Editing a nanobody against a bacterial RNA 2',3'-cyclic phosphodiesterase

The target is RNA 2',3'-cyclic phosphodiesterase from a Lentimicrobiaceae bacterium: MKRLFIAIKVIPEQSTINVYKSLRKSLYAQNIRWVDPDNFHITLKFLGDTYVEDIPIVNNLIGNIVADKRSFDIELANTGIFGSRYKPRLIWFGCSNCQQLNALADDLFSNLDDIGFSRDRQNFIPHLTIGRISLIRDKNLLNEQIAKYKNVEFQKVKIDKLHLLESNLNKDGPNYKIINTYKLK

The starting nanobody, numbered sequentially along its chain: QVQLVESGGGVVQTGDSLMLSCTVSGHISSIYLMGWFRQTPRKQREFVAAIPRRSNITIYGNSVKGRFTVSRDNAKNMVYLRMNSLKPEDTAVYFCAVRLREPGSLVNDSFYNYWGQGTQVTVSS

The two are predicted to dock like this:
Amino acid sequence: MKRLFIAIKVIPEQSTINVYKSLRKSLYAQNIRWVDPDNFHITLKFLGDTYVEDIPIVNNLIGNIVADKRSFDIELANTGIFGSRYKPRLIWFGCSNCQQLNALADDLFSNLDDIGFSRDRQNFIPHLTIGRISLIRDKNLLNEQIAKYKNVEFQKVKIDKLHLLESNLNKDGPNYKIINTYKLK
Amino acid sequence: QVQLVESGGGVVQTGDSLMLSCTVSGHISSIYLMGWFRQTPRKQREFVAAIPRRSNITIYGNSVKGRFTVSRDNAKNMVYLRMNSLKPEDTAVYFCAVRLREPGSLVNDSFYNYWGQGTQVTVSS
């Protein structure tokens, strides 16, 4: 079996990198595993453990969904935290102008559910994870830094392709391998 | 309990078309995925095609994609396999099979719960 997910790779522009570096510098004393910018992505759907013999079926399904879709733009904007107030878990960059991205994701969710990849219980909130939190020693500092970039737009992202990715976790963090790429018109 | 009965097999020539039918009866409300497998002598059983009971998504094995079409008629509890552009290598016993919504591969025959007895398709040169 392979651990798979569907995502959009994001190549960060200098403005996005500047915000990332500023947050990383300000939060250096907190126990955060920062995401390598070369791995920046927006996850659309986790498939989880997938039988290798089913991968051609999954590839064909994603390809059929994407074949008639036109490219579109979103904005990478805002900062936020997933997790509880007591135990924050993720720091992320948000997405705005996301109506077409939400529609694409919902189409993937419906079709994948029909072949046994059940919908997640939680609503889809598109985001780009930039850090994974082990421990926060200064919650006020975290909240101040996250609030600093509220309502700030970082870059435009053209959504012109999706990837099916394999996730492997090694000593140096997650390793992502492209299984297939699907181009929008 | 679910019972499956295939029909429509026979002898045809290369390039011909043929349609197989499968009648599904019994406790059909629990069925999640309905499909077709085939077996030749000296080969393992091969996945051909499947369709969910409640969706129009179709799934095909690589060797038949573009030539075969799986469909269903839920009002009649029927599953169909239309086979176009038949080749001698399509010669096999074709089985209708169905499965419940349980963990497992979509294309592996060990995860299909109920099977028909099979119908022979022979494609001559």

All structures and binding effects here come from computation rather than measurement.

The first mutant, P52D+I57Y in CDR2, is a large predicted loss. In the parent sequence, binder P52 grazes target D114, while binder I57 rests against target L61, N111, D114 and I115. The mutant has no reliable pose, so its contacts can't be read. An aspartate beside target D114 could be repelled, but either edit may be responsible.

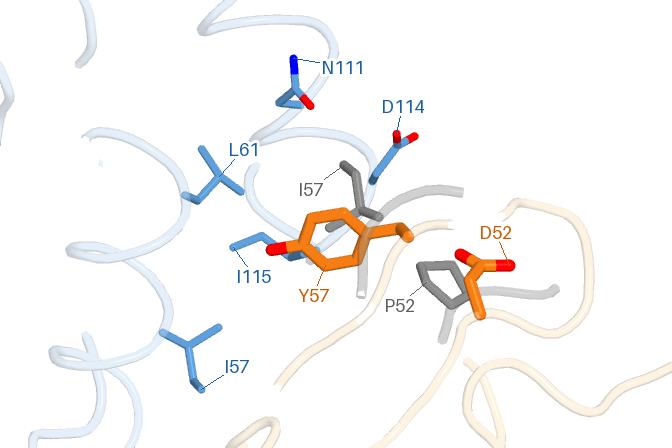
P52D+I57Y near target L61, N111, D114 and I115, with old side chains gray, new ones orange and target residues blue. Throughout, dashed lines are the polar contacts of just the one model drawn; the text goes by what most predictions agree on, which may be fewer bonds.

With Y32L+E102G, computed binding goes up. In CDR1, binder Y32 hydrogen bonds to the backbone of target D114, I115 and G116; leucine gives up those bonds and simply lies against I115 and G116. CDR3 position 102 makes no lasting contact as either residue. Elsewhere, binder R54 gains salt bridges to target D113 and D114, and binder S105 bonds to target E53, though CDR2 loses a few other contacts. This pair alone can't separate the two edits, and both enter the parent sequence.

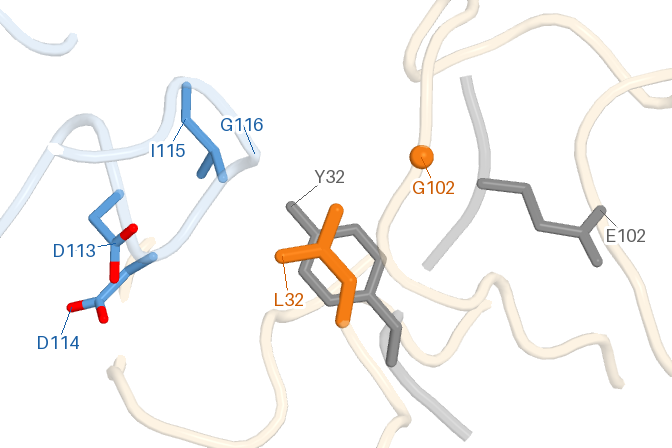
Y32L+E102G, shown with target D113 through G116.

L32I+G104I is strongly disfavored by the calculation. Isoleucine at binder 32 keeps target I115 but loses G116, and binder R101 loses its bond to the backbone of target D113. CDR3 position 104 only brushes target Y51 and D54 before and after. The loop may need glycine's flexibility there, though the effects of the two edits are entangled.

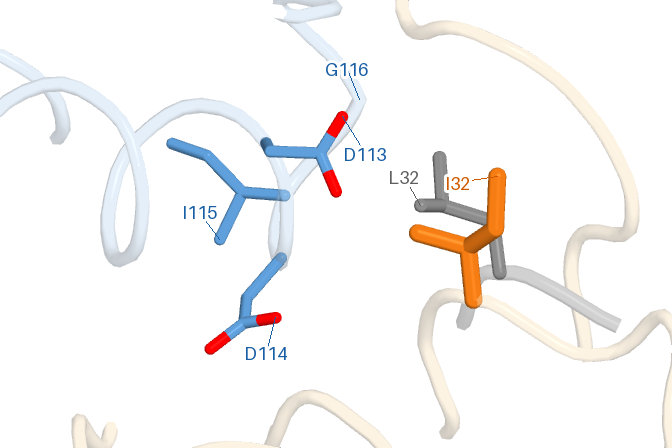
L32I beside target D113 through G116.

S55Y sends computed binding sharply down. The small CDR2 serine sits against target D114, whereas tyrosine lies on target L61 and N111, and binder I57 loses touch with target I115. The ring probably crowds the space its neighbor uses.

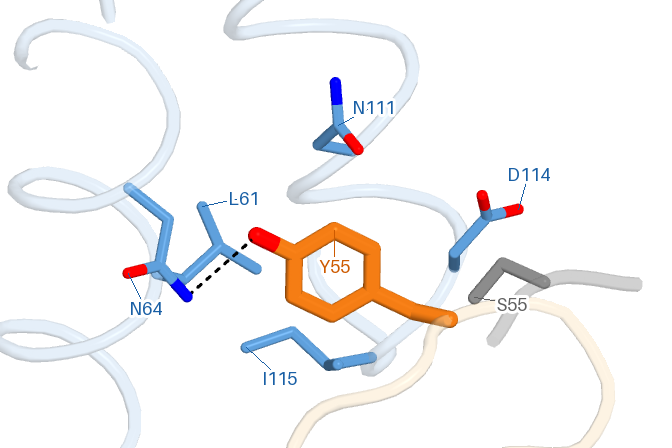
S55Y among target L61, N111, D114 and I115.

Next is L32Y, which is much less likely to bind, by the model. Tyrosine recovers its hydrogen bonds to the backbone of target D114, I115 and G116, so a tally of contacts would not explain the drop. Since G102 stays in place, this mutant isolates a preference for leucine. Perhaps burying a polar group here costs more than its bonds repay.

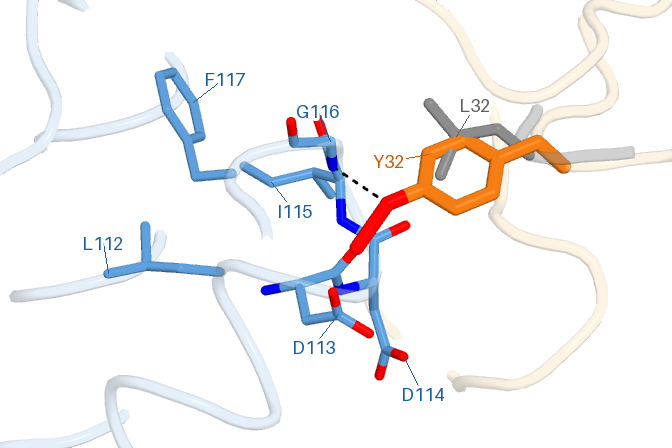
L32Y against the target stretch from L112 to F117.

L32R is predicted to be highly deleterious. Arginine touches target D114 and G116 but leaves I115 and forms no salt bridge, while binder R101 loses its backbone bond to target D113. Despite the acids nearby, this spot seems to suit a nonpolar side chain.

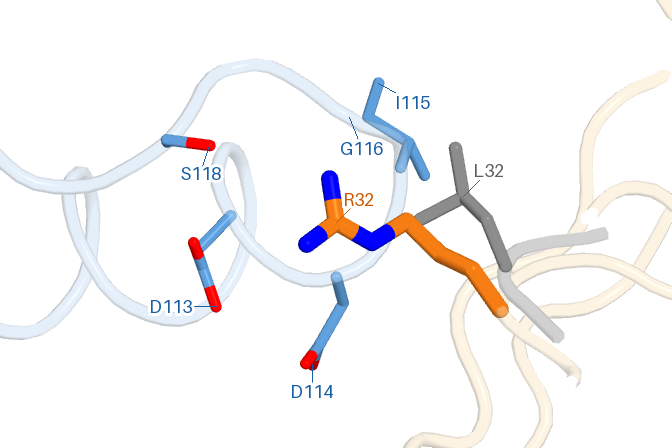
L32R near target D113, D114, I115 and G116.

The CDR3 pair L106R+V107F is a predicted loss. Binder L106 nestles against target D54, I57 and I115, with its backbone bonded to D54. Arginine keeps that bond and adds a salt bridge to D54, contact with target F117 and a bond to the I115 backbone, but no longer packs against I115. Binder F107 adds target I57 to valine's contact with E53. Meanwhile, binder I57 loses target I115 and binder F111 loses target Y51, suggesting that the extra bulk displaces neighbors.

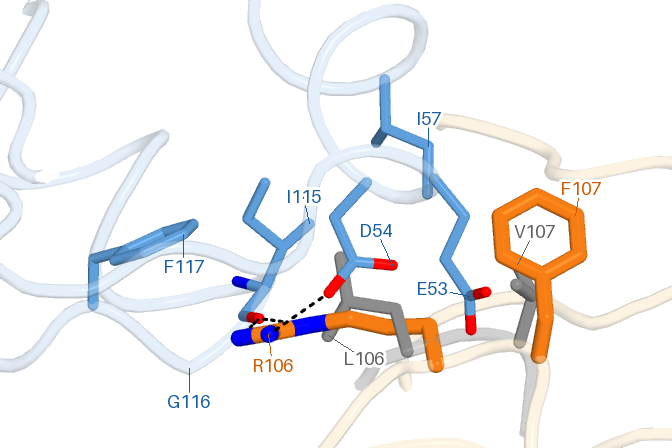
L106R+V107F with target E53, D54, I57, I115 and F117.

Computed binding also goes down with S105R. This CDR3 serine hydrogen bonds to target E53 and D54, and arginine trades both bonds for a salt bridge to E53. Binder I57, V107 and F111 each lose a contact, so the long, charged side chain may disturb how the loop settles.

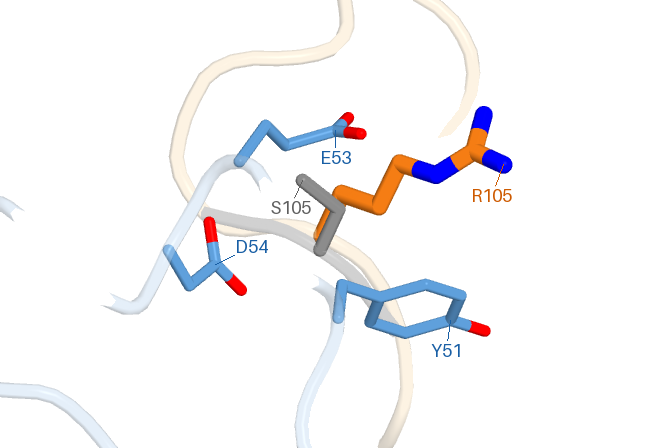
S105R next to target Y51, E53 and D54.

R54K, in CDR2, is predicted to be neutral. Binder R54 forms salt bridges with target D113 and D114, while lysine hardly reaches D114. Those bridges apparently contribute little, as is common for charge pairs exposed to water. The parent sequence keeps arginine.

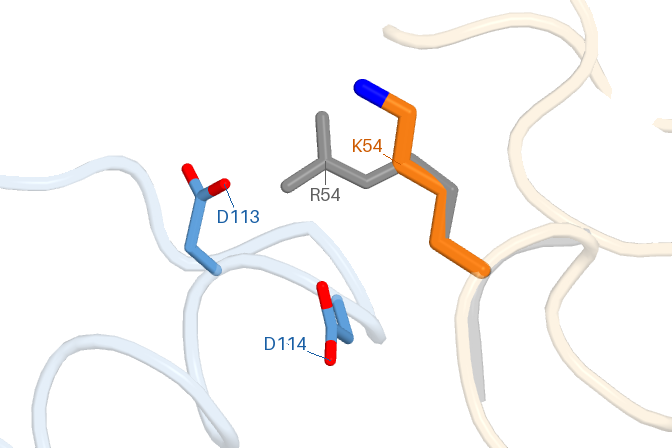
R54K beside target D113 and D114.

The calculation disfavors L106Y. Tyrosine keeps the backbone bond to target D54 and adds a bond to the backbone of target I115, but of leucine's three packing partners only target I57 remains. Binder I57 also loses target I115. A rigid, polar ring seems a poorer fit than an aliphatic chain.

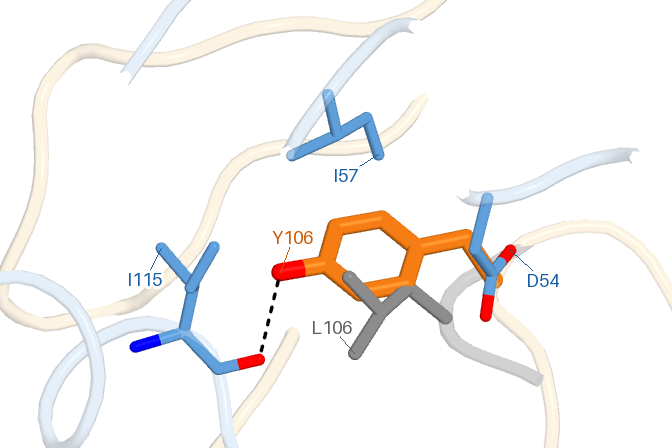
L106Y with target D54, I57 and I115.

R101E+F111H, both in CDR3, leaves computed binding about where it was. Binder R101 has a salt bridge and a backbone hydrogen bond to target D113, and glutamate holds nothing steadily. Histidine at binder 111 keeps phenylalanine's contact with target Y51. Binder R54 picks up a bond to the D113 backbone, which may compensate. Neither edit is kept.

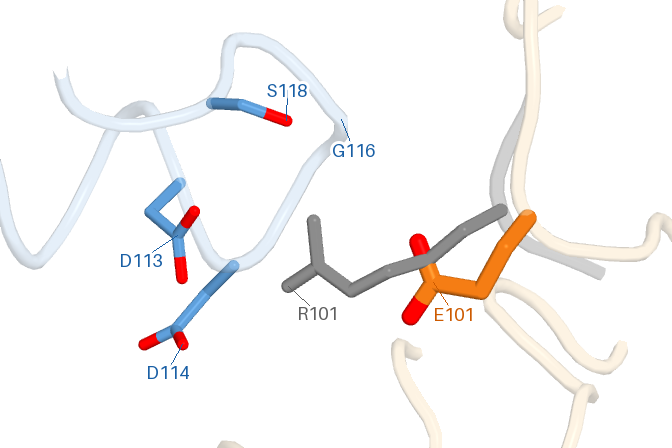
R101E near target D113, D114, G116 and S118.

S55P+L106F is less likely to bind, by the model. Proline at binder 55 still touches target D114, and phenylalanine at binder 106 keeps all of leucine's contacts while adding target F117. However, binder I57 loses target I115, and binder S105 loses its bond to target E53. A stiffer CDR2 or a bulkier residue at 106 could be the cause.

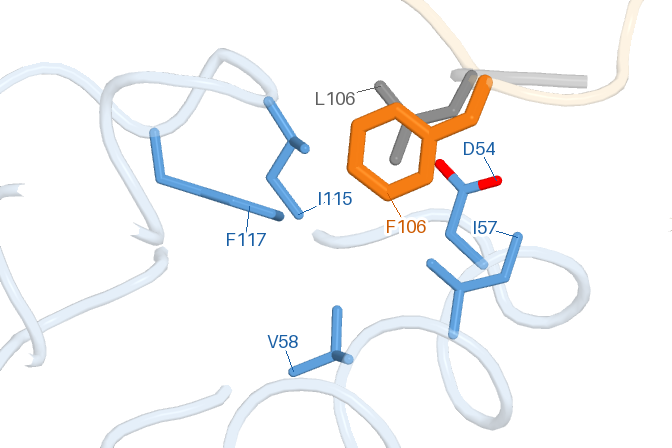
L106F surrounded by target D54, I57, V58, I115 and F117.

I57F is a predicted gain. Binder I57 contacts target L61 and I115, whereas phenylalanine lies across target I57, N60 and L61. The broad nonpolar ring plausibly covers this helix face better, enough to outweigh losing I115 and the salt bridge from binder R54 to target D113. F57 joins the parent sequence.

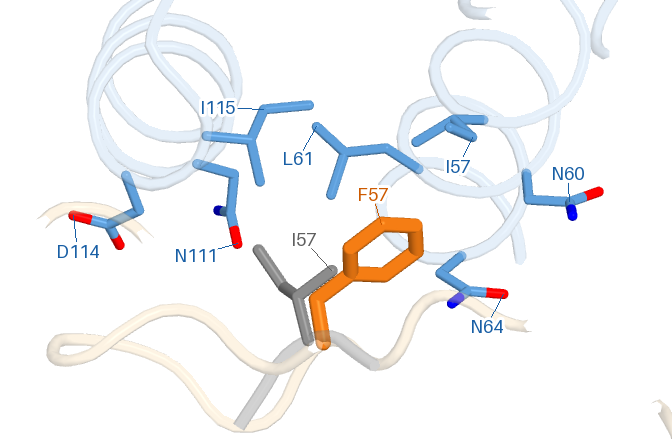
I57F alongside target I57, N60, L61 and I115.

With P52F+G104D, computed binding falls steeply. Phenylalanine shifts binder 52 from target D114 to I115, and aspartate at binder 104 makes only glancing contact with target Y51 and D54. Binder S105 loses its bond to target D54, and binder L106 loses target I115. Crowding at 52 or an acid near the target's acidic patch could each do this. Both P52 and G104 have now been replaced twice with large predicted losses, though never singly.

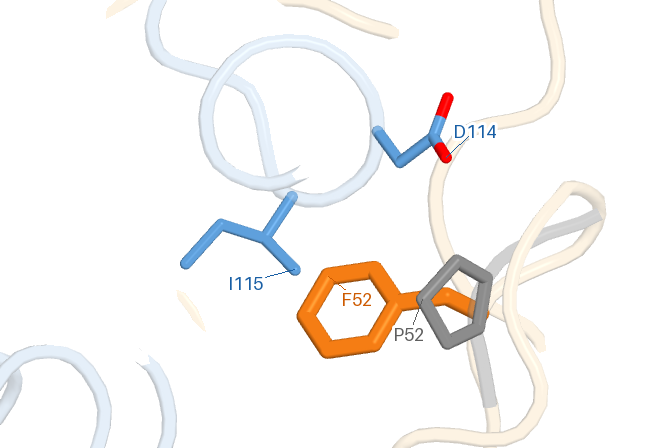
P52F next to target D114 and I115.

S105I+F111Y makes little difference to the calculation. Isoleucine at binder 105 still rests on target Y51 and E53 without serine's hydrogen bonds, and tyrosine at binder 111 slips mostly off Y51. Those bonds look dispensable, so the earlier arginine at 105 more likely suffered from its length or charge. The parent sequence is unchanged.

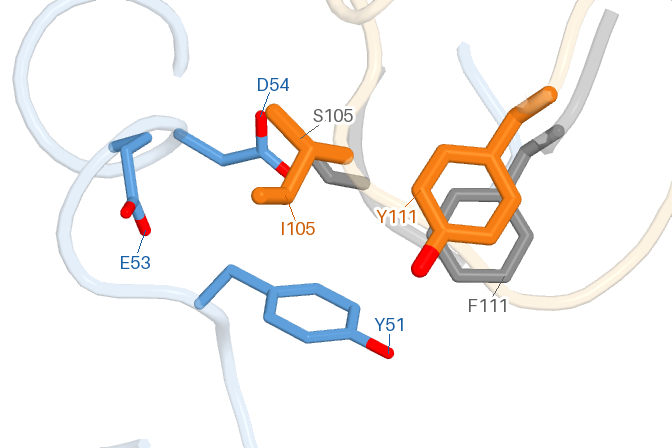
S105I+F111Y with target Y51, E53 and D54.

L32V+L106M comes out as predicted neutral. Valine at binder 32 keeps target I115 and loses G116, just as isoleucine did, which suggests that losing G116 does not explain the L32I+G104I result. Methionine at binder 106 reproduces leucine's contacts with target D54, I57 and I115, consistent with a site that accepts flexible nonpolar chains. Neither edit is carried forward.

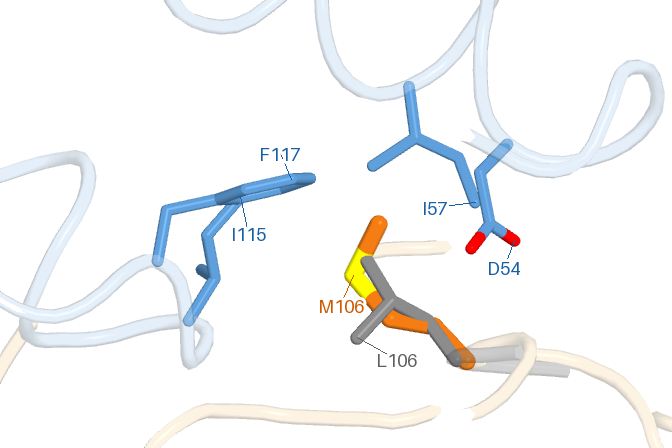
L106M among target D54, I57, I115 and F117.

The best design overall is Y32L+E102G+I57F, with a confidently modelled interface and a large predicted gain over the start: QVQLVESGGGVVQTGDSLMLSCTVSGHISSILLMGWFRQTPRKQREFVAAIPRRSNFTIYGNSVKGRFTVSRDNAKNMVYLRMNSLKPEDTAVYFCAVRLRGPGSLVNDSFYNYWGQGTQVTVSS

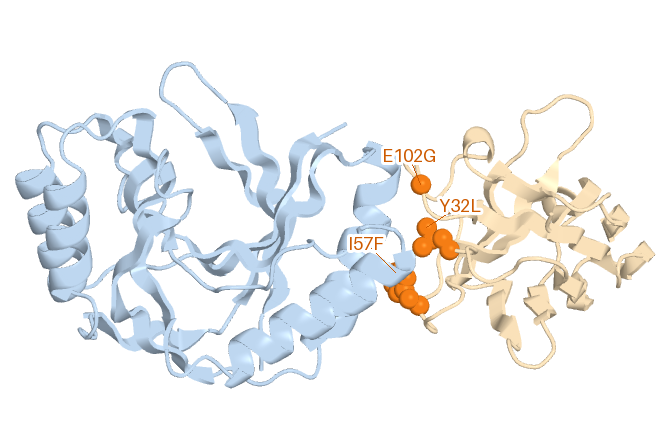
The final complex, with the target pale blue, the binder pale orange and the side chains that differ from the start as orange spheres.

For this target, the predictions favor well-fitted nonpolar side chains over added hydrogen bonds and salt bridges. They favor leucine at binder 32 against target I115 and G116, phenylalanine at binder 57 across target I57, N60 and L61, and leucine at binder 106 against target D54, I57 and I115, with its backbone bonded to D54. Valine at 32 and methionine at 106 are tolerated together. Binder R54, R101, S105 and F111 appear more forgiving, although most of that evidence comes from paired edits.

The calculation disfavors tyrosine or arginine at binder 32, tyrosine at 55 or 106, and arginine at 105. Paired edits also argue, less firmly, for keeping binder P52 and G104 and avoiding arginine or phenylalanine at 106. Although the site is rich in acids, no mutant that introduces an arginine is predicted to help.